Scientist: A phenylalanine on a target helix stands out at this site, surrounded by side chains from two binder helices. The target is an acetyltransferase from Pseudomonadota, and the design is an 84-residue minibinder.

Target sequence: MTFDIFTAATDAEIQACFPVFSELRPHLKQEQFLAQVRRQQLQSYQILAVRQQGAVKSVAGFRLAEFLAWGKILYIDDLATLSGETSQGFAGALLDWLIAHAKAHDCRGVHLDSGHQRFTAHRLYLNKGFQLSSHHFSLTLNI

Starting binder: QSREEQIREAIFDFLDLMAELEERDDEEADRMVDEAIGEIRELLAITREANRRAPSPAYANAILVTEDLLANAEEVQEERRAAR

Predicted starting complex, target first:
Amino acid sequence: MTFDIFTAATDAEIQACFPVFSELRPHLKQEQFLAQVRRQQLQSYQILAVRQQGAVKSVAGFRLAEFLAWGKILYIDDLATLSGETSQGFAGALLDWLIAHAKAHDCRGVHLDSGHQRFTAHRLYLNKGFQLSSHHFSLTLNI
Amino acid sequence: QSREEQIREAIFDFLDLMAELEERDDEEADRMVDEAIGEIRELLAITREANRRAPSPAYANAILVTEDLLANAEEVQEERRAAR
């Protein structure tokens, strides 16, 4: 039916997003989530959410950042929809909002990384005009 | 319909098919994954030839996307065979 899109600003709004984030990031603990989001917000992180019938159904975590290689961009850290709520256009609506937001802030692009076997997600990104442009390399460090 | 549009449509058809097959664990789905891999290999060959004849950024990006999708689909195929 109808849904609204909002940026999560209050402690309560951020906490309401946890169930959706925890599906994407299963290592997250509820009691540590708010503090981590607040630390990430010091580095430009924000949460965008879809709410329907009083419940958060889909979320995006994103940042505005400036890079020598790309100039000012919007980077999407996280994009997830609650299981059982997919195929309702929530993720697409979040992406449309983020693209418009990036344009309004004079960003030169929108960037993200996506897992290899996420065919549904890849279809969504390609449909929105994203292009595969580079490989992601990571090195796990022993602590 | 242009060659670029045909290639784009084939990529989306492949993505839709693979997303559907991920929800199935039957032998027919296993065979359809095998067939889809054959089709994406052919698409890669077609796209490479198109770019060779008339180089363009659209073909170059489609080659990268198709190569990535093939590798990912081969991983899915191997996982399904190991689960048998």
């Amino acid at each position: 039916m109808t849904f609204d899109i909002f940026t999560a600003a209050t402690d309560a709004e951020i906490q309401a997003c946890f169930p959706v984030f925890s599906e994407l990031r299963p290592h997250l603990k509820q009691e540590q989530f708010l503090a981590q989001v607040r630390r990430q917000q010091l580095q430009s992180y924000q949460i965008l959410a879809v709410r329907q019938q009083g419940a958060v159904k889909s979320v995006a975590g994103f940042r505005l950042a400036e890079f020598l290689a790309w100039g000012k961009i919007l980077y999407i850290d996280d994009l997830a929809t609650l299981s059982g709520e997919t195929s309702q256009g929530f993720a697409g609506a979040l992406l449309d909002w983020l693209i418009a937001h990036a344009k309004a802030h004079d960003c030169r692009g929108v960037h993200l990384d996506s897992g290899h076997q996420r065919f549904t997600a890849h279809r969504l990104y390609l449909n929105k005009g994203f292009q595969l442009s580079s490989h992601h390399f990571s090195l796990t460090l022993n602590i | 319909q242009s060659r670029e549009e045909q290639i784009r449509e084939a990529i989306f058809d492949f993505l839709d098919l693979m997303a559907e097959l991920e929800e199935r664990d039957d032998e027919e789905a296993d065979r359809m994954v095998d067939e889809a891999i054959g089709e994406i290999r052919e698409l890669l060959a077609i796209t490479r030839e198109a770019n060779r004849r008339a180089p363009s950024p659209a073909y170059a990006n489609a080659i990268l996307v198709t190569e990535d999708l093939l590798a990912n689909a081969e991983e899915v195929q191997e996982e399904r065979r190991a689960a048998r």

Colleague: Every structure and binding effect here is computed, and none is measured. That phenylalanine is target F119. Binder helix 1 lies against it and its helical neighbours H122, R123, L126 and N127. Binder helix 3 also meets F119 and L126, and reaches target loop residues H116, Q117, Q131 and L132.

Scientist: Binder F12, in helix 1, rests against target R123, L126 and N127. Can I order F12L without worrying about losing binding?

Colleague: No, predicted binding drops. The mutant cannot be placed on the target with confidence, so its contacts are unknown. Leucine may be too small to replace the broad aromatic ring.

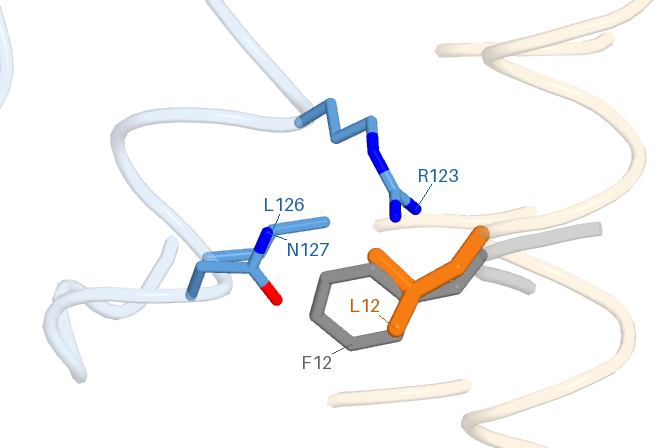
Binder F12L beside target R123, L126 and N127, with the old side chain gray, the new one orange and target residues blue. Only one of the repeated predictions is pictured each time, with dashes for its possible hydrogen bonds; the text counts only contacts that most of the models share.

Scientist: F12Q puts a polar amide against those same residues. Is that mutant predicted to bind more strongly?

Colleague: No, it is predicted to bind more weakly, and again no reliable arrangement emerges. Like leucine, glutamine lacks the ring, which suggests that a flat surface matters here. The starting design remains the current lead.

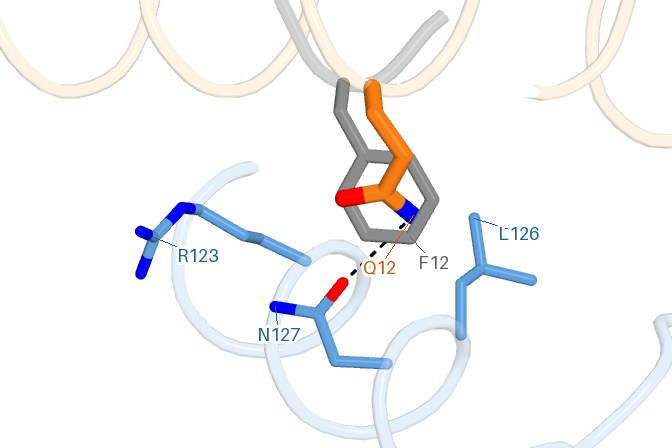
Binder F12Q beside target R123, L126 and N127.

Scientist: Binder L15, a turn along helix 1, touches target F119, H122 and R123. Which way does L15Y shift affinity?

Colleague: Upward; predicted affinity rises, and this becomes the current lead. Tyrosine keeps those contacts and also reaches target L126. Its larger ring probably covers this face of the target helix more fully.

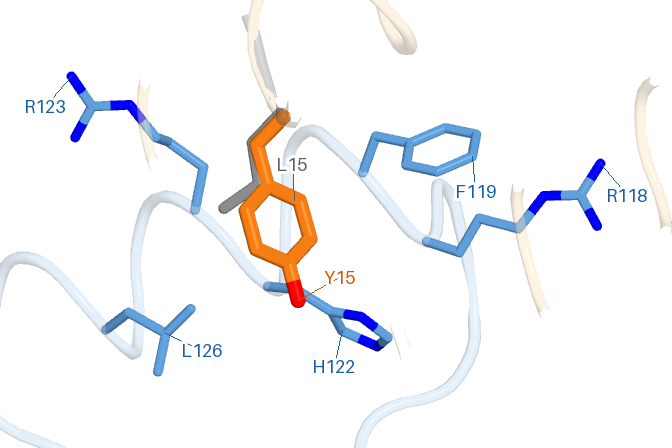
Binder L15Y with target R118, F119, H122, R123 and L126.

Scientist: In the current lead, binder R8 in helix 1 hydrogen-bonds to the backbone of target L126. Can R8L be regarded as beneficial?

Colleague: No, it is predicted to be detrimental. Leucine cannot donate that bond and finds no lasting contact with the target. Binder D68 gains a hydrogen bond to target H122, apparently too little to compensate.

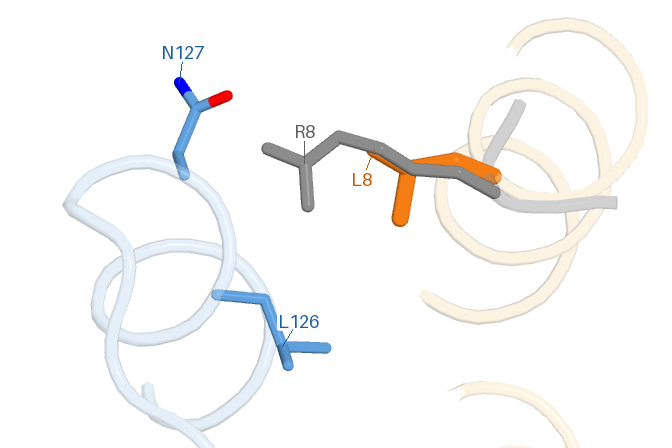
Binder R8L near target L126 and N127.

Scientist: Binder A73, in helix 3, only grazes target F119. Could A73S cost the binder some of its grip?

Colleague: No, the modelled grip tightens, so A73S joins L15Y in the current lead. Serine adds a hydroxyl but still only grazes F119, and the contacts do not explain the gain.

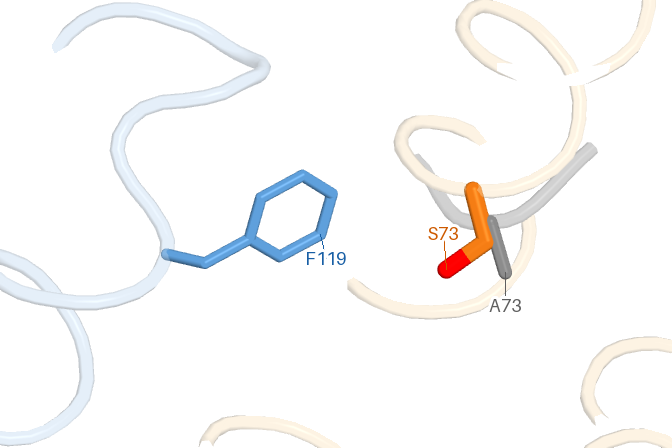
Binder A73S near target F119.

Scientist: Binder D16, in helix 1, lies against target R123 and forms a salt bridge with it. Can I order D16Q without risking binding?

Colleague: No, predicted binding falls sharply. Neutral glutamine hydrogen-bonds to R123, but the salt bridge and packing are gone. Binder F12 also trades its packing against R123 for a hydrogen bond from its own backbone. The negative charge may both attract the arginine and help position it.

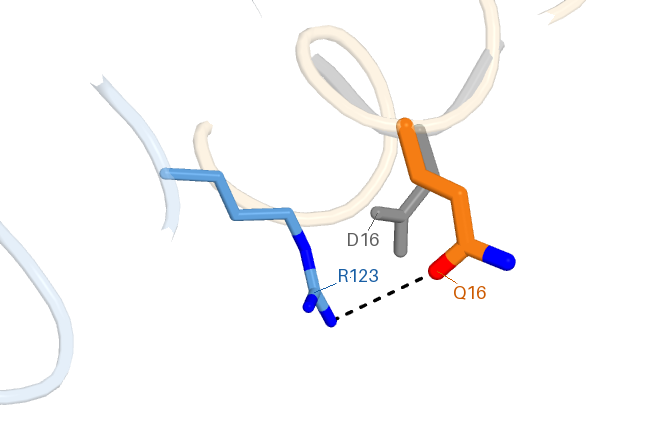
Binder D16Q beside target R123.

Scientist: Binder N61, in helix 3, only brushes target Q131 and L132 in the current lead. Is N61Q predicted to bind more strongly?

Colleague: Yes, stronger binding is predicted, and N61Q is carried forward. Glutamine settles against both residues and hydrogen-bonds to the L132 backbone. Asparagine makes such a bond in the starting design, so the extra methylene probably brings a borderline contact within comfortable reach.

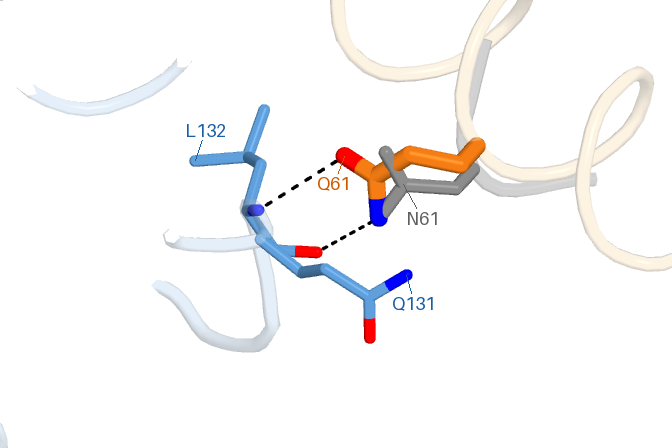
Binder N61Q beside target Q131 and L132.

Scientist: F12Y adds a hydroxyl to the binder ring that lies against target R123, L126 and N127. In which direction does affinity move?

Colleague: Neither; predicted affinity is about the same, and the current lead keeps F12. Tyrosine preserves the packing and adds hydrogen bonds to the backbone of L126 and N127. Those may only repay the cost of taking the polar groups out of water.

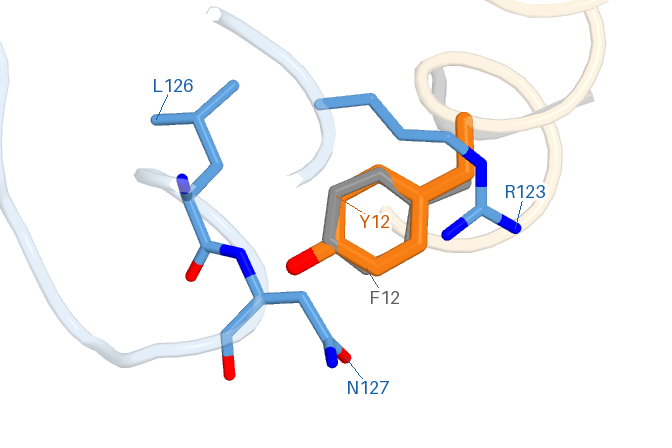
Binder F12Y with target R123, L126 and N127.

Scientist: Binder Q61 now sits against target Q131 and L132, bonded to the L132 backbone. Would Q61I benefit engagement of the target?

Colleague: No, it is predicted to be highly detrimental, and there is no trustworthy bound structure to inspect. Isoleucine is branched and nonpolar, so it plausibly lacks both the reach and the amide that suit this loop.

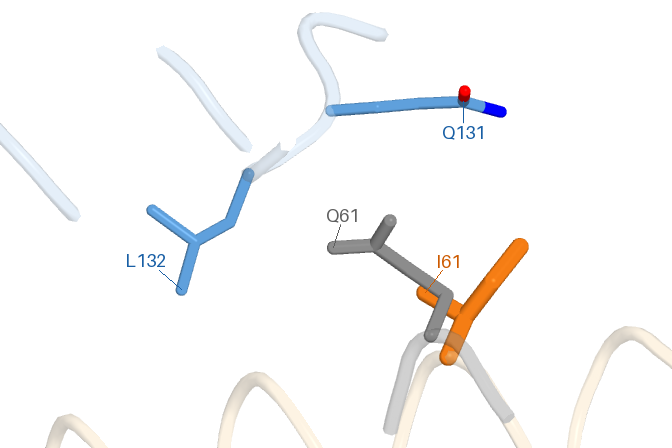
Binder Q61I beside target Q131 and L132.

Scientist: Binder R8 still donates its hydrogen bond to the target L126 backbone. Could R8V cost some grip?

Colleague: Yes, the computed grip loosens. Valine, like leucine, makes no persistent target contact. Both results suggest that this position needs a long side chain ending in a hydrogen-bond donor.

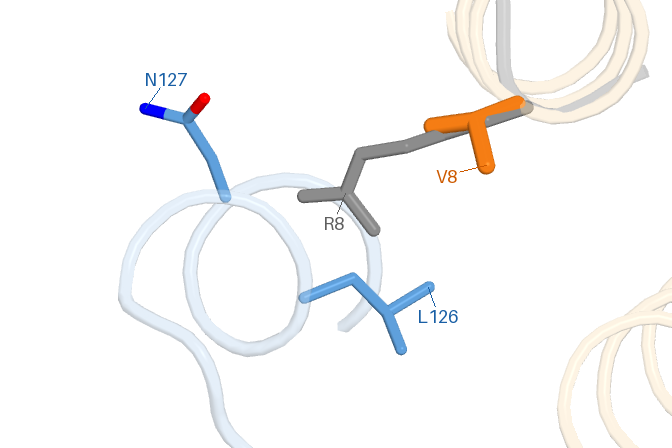
Binder R8V near target L126 and N127.

Scientist: D16S puts a small hydroxyl in place of the binder carboxylate paired with target R123. Can I order it without worrying about binding?

Colleague: No, binding is expected to drop. Serine hydrogen-bonds to R123, as does the backbone of binder F12, but the salt bridge is lost. F12 keeps its packing this time, which may be why the loss is milder than with glutamine. Neither neutral residue seems to substitute for the charge.

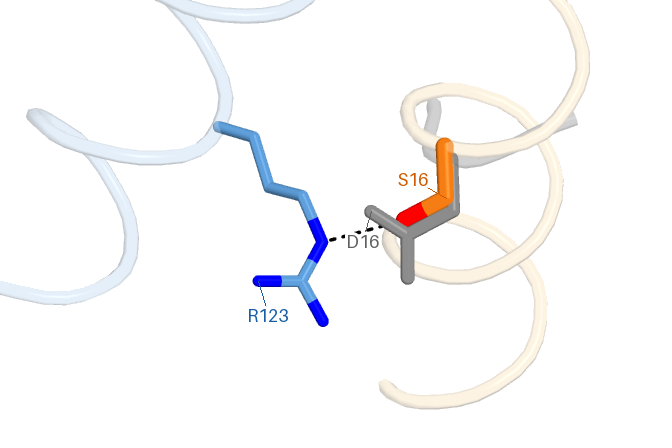
Binder D16S beside target R123.

Scientist: Binder M18, in helix 1, leans on target F119. Is the M18Y mutant predicted to bind more strongly?

Colleague: No, the prediction is weaker binding. Tyrosine still touches F119, but binder E22 no longer does. A rigid ring may crowd a neighbour that flexible methionine accommodates.

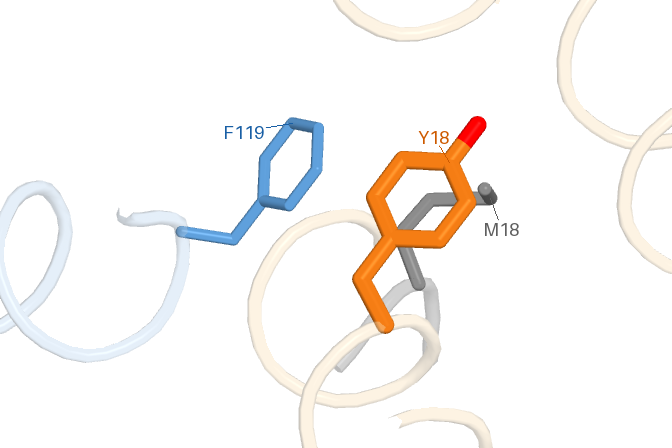
Binder M18Y beside target F119.

Scientist: Binder Y15 spans target F119, H122, R123 and L126. Which way does the reversal, Y15L, shift affinity with S73 and Q61 in place?

Colleague: Downward; predicted affinity drops a long way. Leucine keeps the other contacts but loses L126, and binder E22 comes away from F119. That supports the idea that tyrosine's wider coverage matters, and the later changes do not make it dispensable.

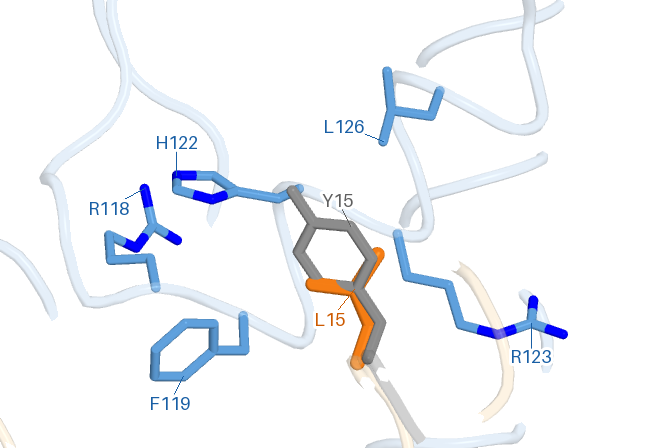
Binder Y15L with target R118, F119, H122, R123 and L126.

Scientist: Binder E22, in helix 1, touches target F119 and forms a salt bridge with target R118. Can E22Q be considered beneficial?

Colleague: Yes, it is predicted to help, and it enters the current lead. Glutamine gives up the salt bridge, stays against F119 and hydrogen-bonds to the backbone of target Q117. Its amide can donate a hydrogen bond where a carboxylate cannot, and here that seems worth more than the charge pair.

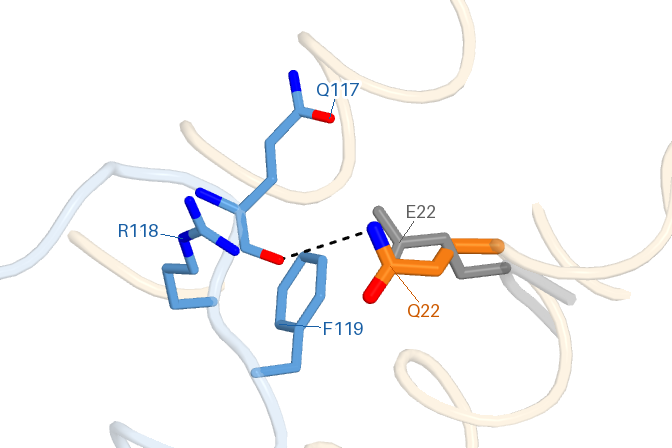
Binder E22Q with target Q117, R118 and F119.

Scientist: Binder V65, in helix 3, nestles against target L126 and L132. Could V65M weaken the binder's hold?

Colleague: Yes, the modelled hold loosens greatly. Methionine touches both leucines, but binder Q61 and D68 lose their packing against L132. The longer side chain probably props its neighbours away from the loop.

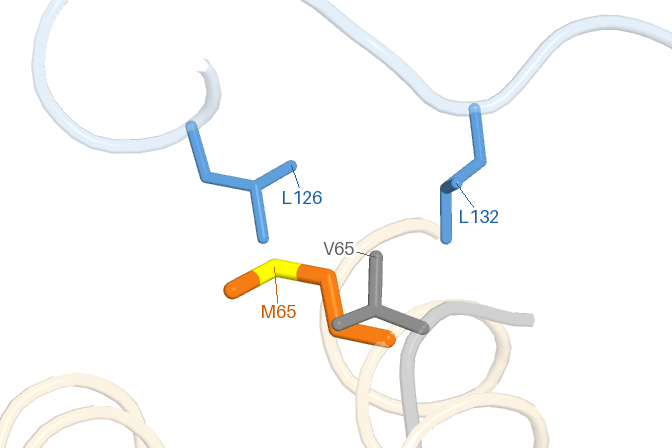
Binder V65M beside target L126 and L132.

Scientist: Binder M18 still contacts target F119, now with Q22 as its neighbour. Can I order M18Y in this setting without losing binding?

Colleague: No, predicted binding drops steeply. Tyrosine meets F119, but binder Q22 loses both its F119 contact and its bond to the target Q117 backbone. Binder D16 also loses its packing against target R123. Crowding again seems likely, perhaps costlier now that it breaks the backbone bond.

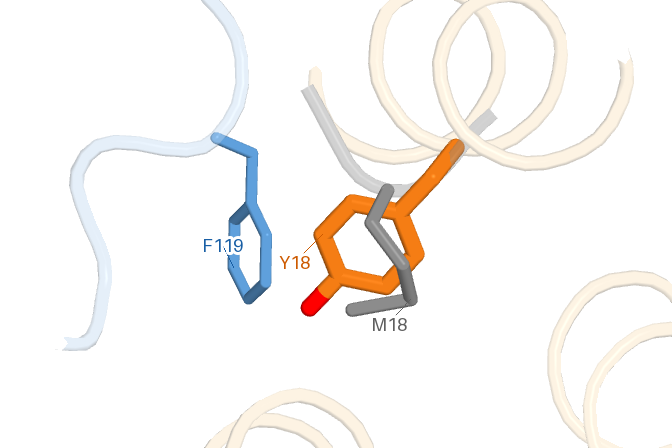
Binder M18Y beside target F119.

Scientist: F12W enlarges the binder ring that covers target R123, L126 and N127. Is it predicted to bind more strongly?

Colleague: No, computed binding is weaker. Tryptophan stays against R123 and its backbone hydrogen-bonds to that residue, while binder A19 gains contact with target T120. However, the contacts with L126 and N127 are lost, which suggests that the double ring cannot sit where phenylalanine and tyrosine do.

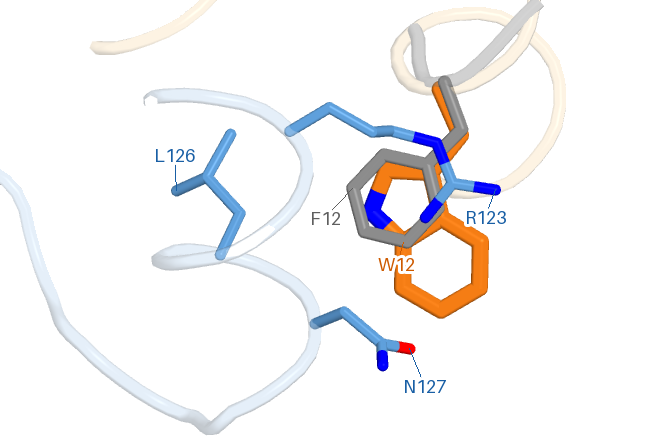
Binder F12W with target R123, L126 and N127.

Scientist: Which design comes out best overall?

Colleague: The one carrying L15Y+E22Q+N61Q+A73S. It is predicted to bind far better than the start, and its interface is modelled with confidence.

Its sequence: QSREEQIREAIFDFYDLMAELQERDDEEADRMVDEAIGEIRELLAITREANRRAPSPAYAQAILVTEDLLANSEEVQEERRAAR

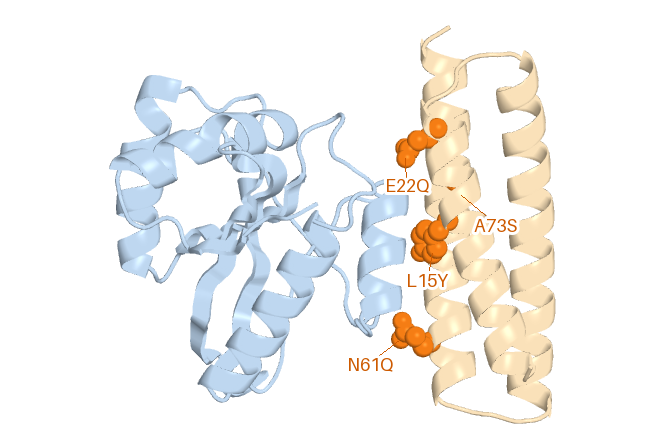
The whole final complex, with the target pale blue, the binder pale orange and side chains that differ from the start as orange spheres.

Scientist: So what does this target want from a binder?

Colleague: The predictions favor enclosing target F119 with binder Y15, M18, Q22, L69, N72 and V76. Along the same target helix, they favor a single aromatic ring at binder position 12, tyrosine at 15 to reach target L126, and a negative charge at 16 to pair with target R123.

They also favor donors that reach the target backbone: binder R8 to L126, Q22 to Q117 and Q61 to L132. Serine is preferred to alanine at binder 73, for no evident reason. Binder N72, E75 and E79 add hydrogen bonds around target H116 and Q117, though no mutant tests their worth.

The predictions argue against aliphatic replacements at binder 8 and 61, removing the ring at 12 and neutralizing 16. They also disfavor tryptophan at 12, tyrosine for flexible methionine at 18 and methionine for compact valine at 65, where extra bulk appears to cost contacts the binder already has.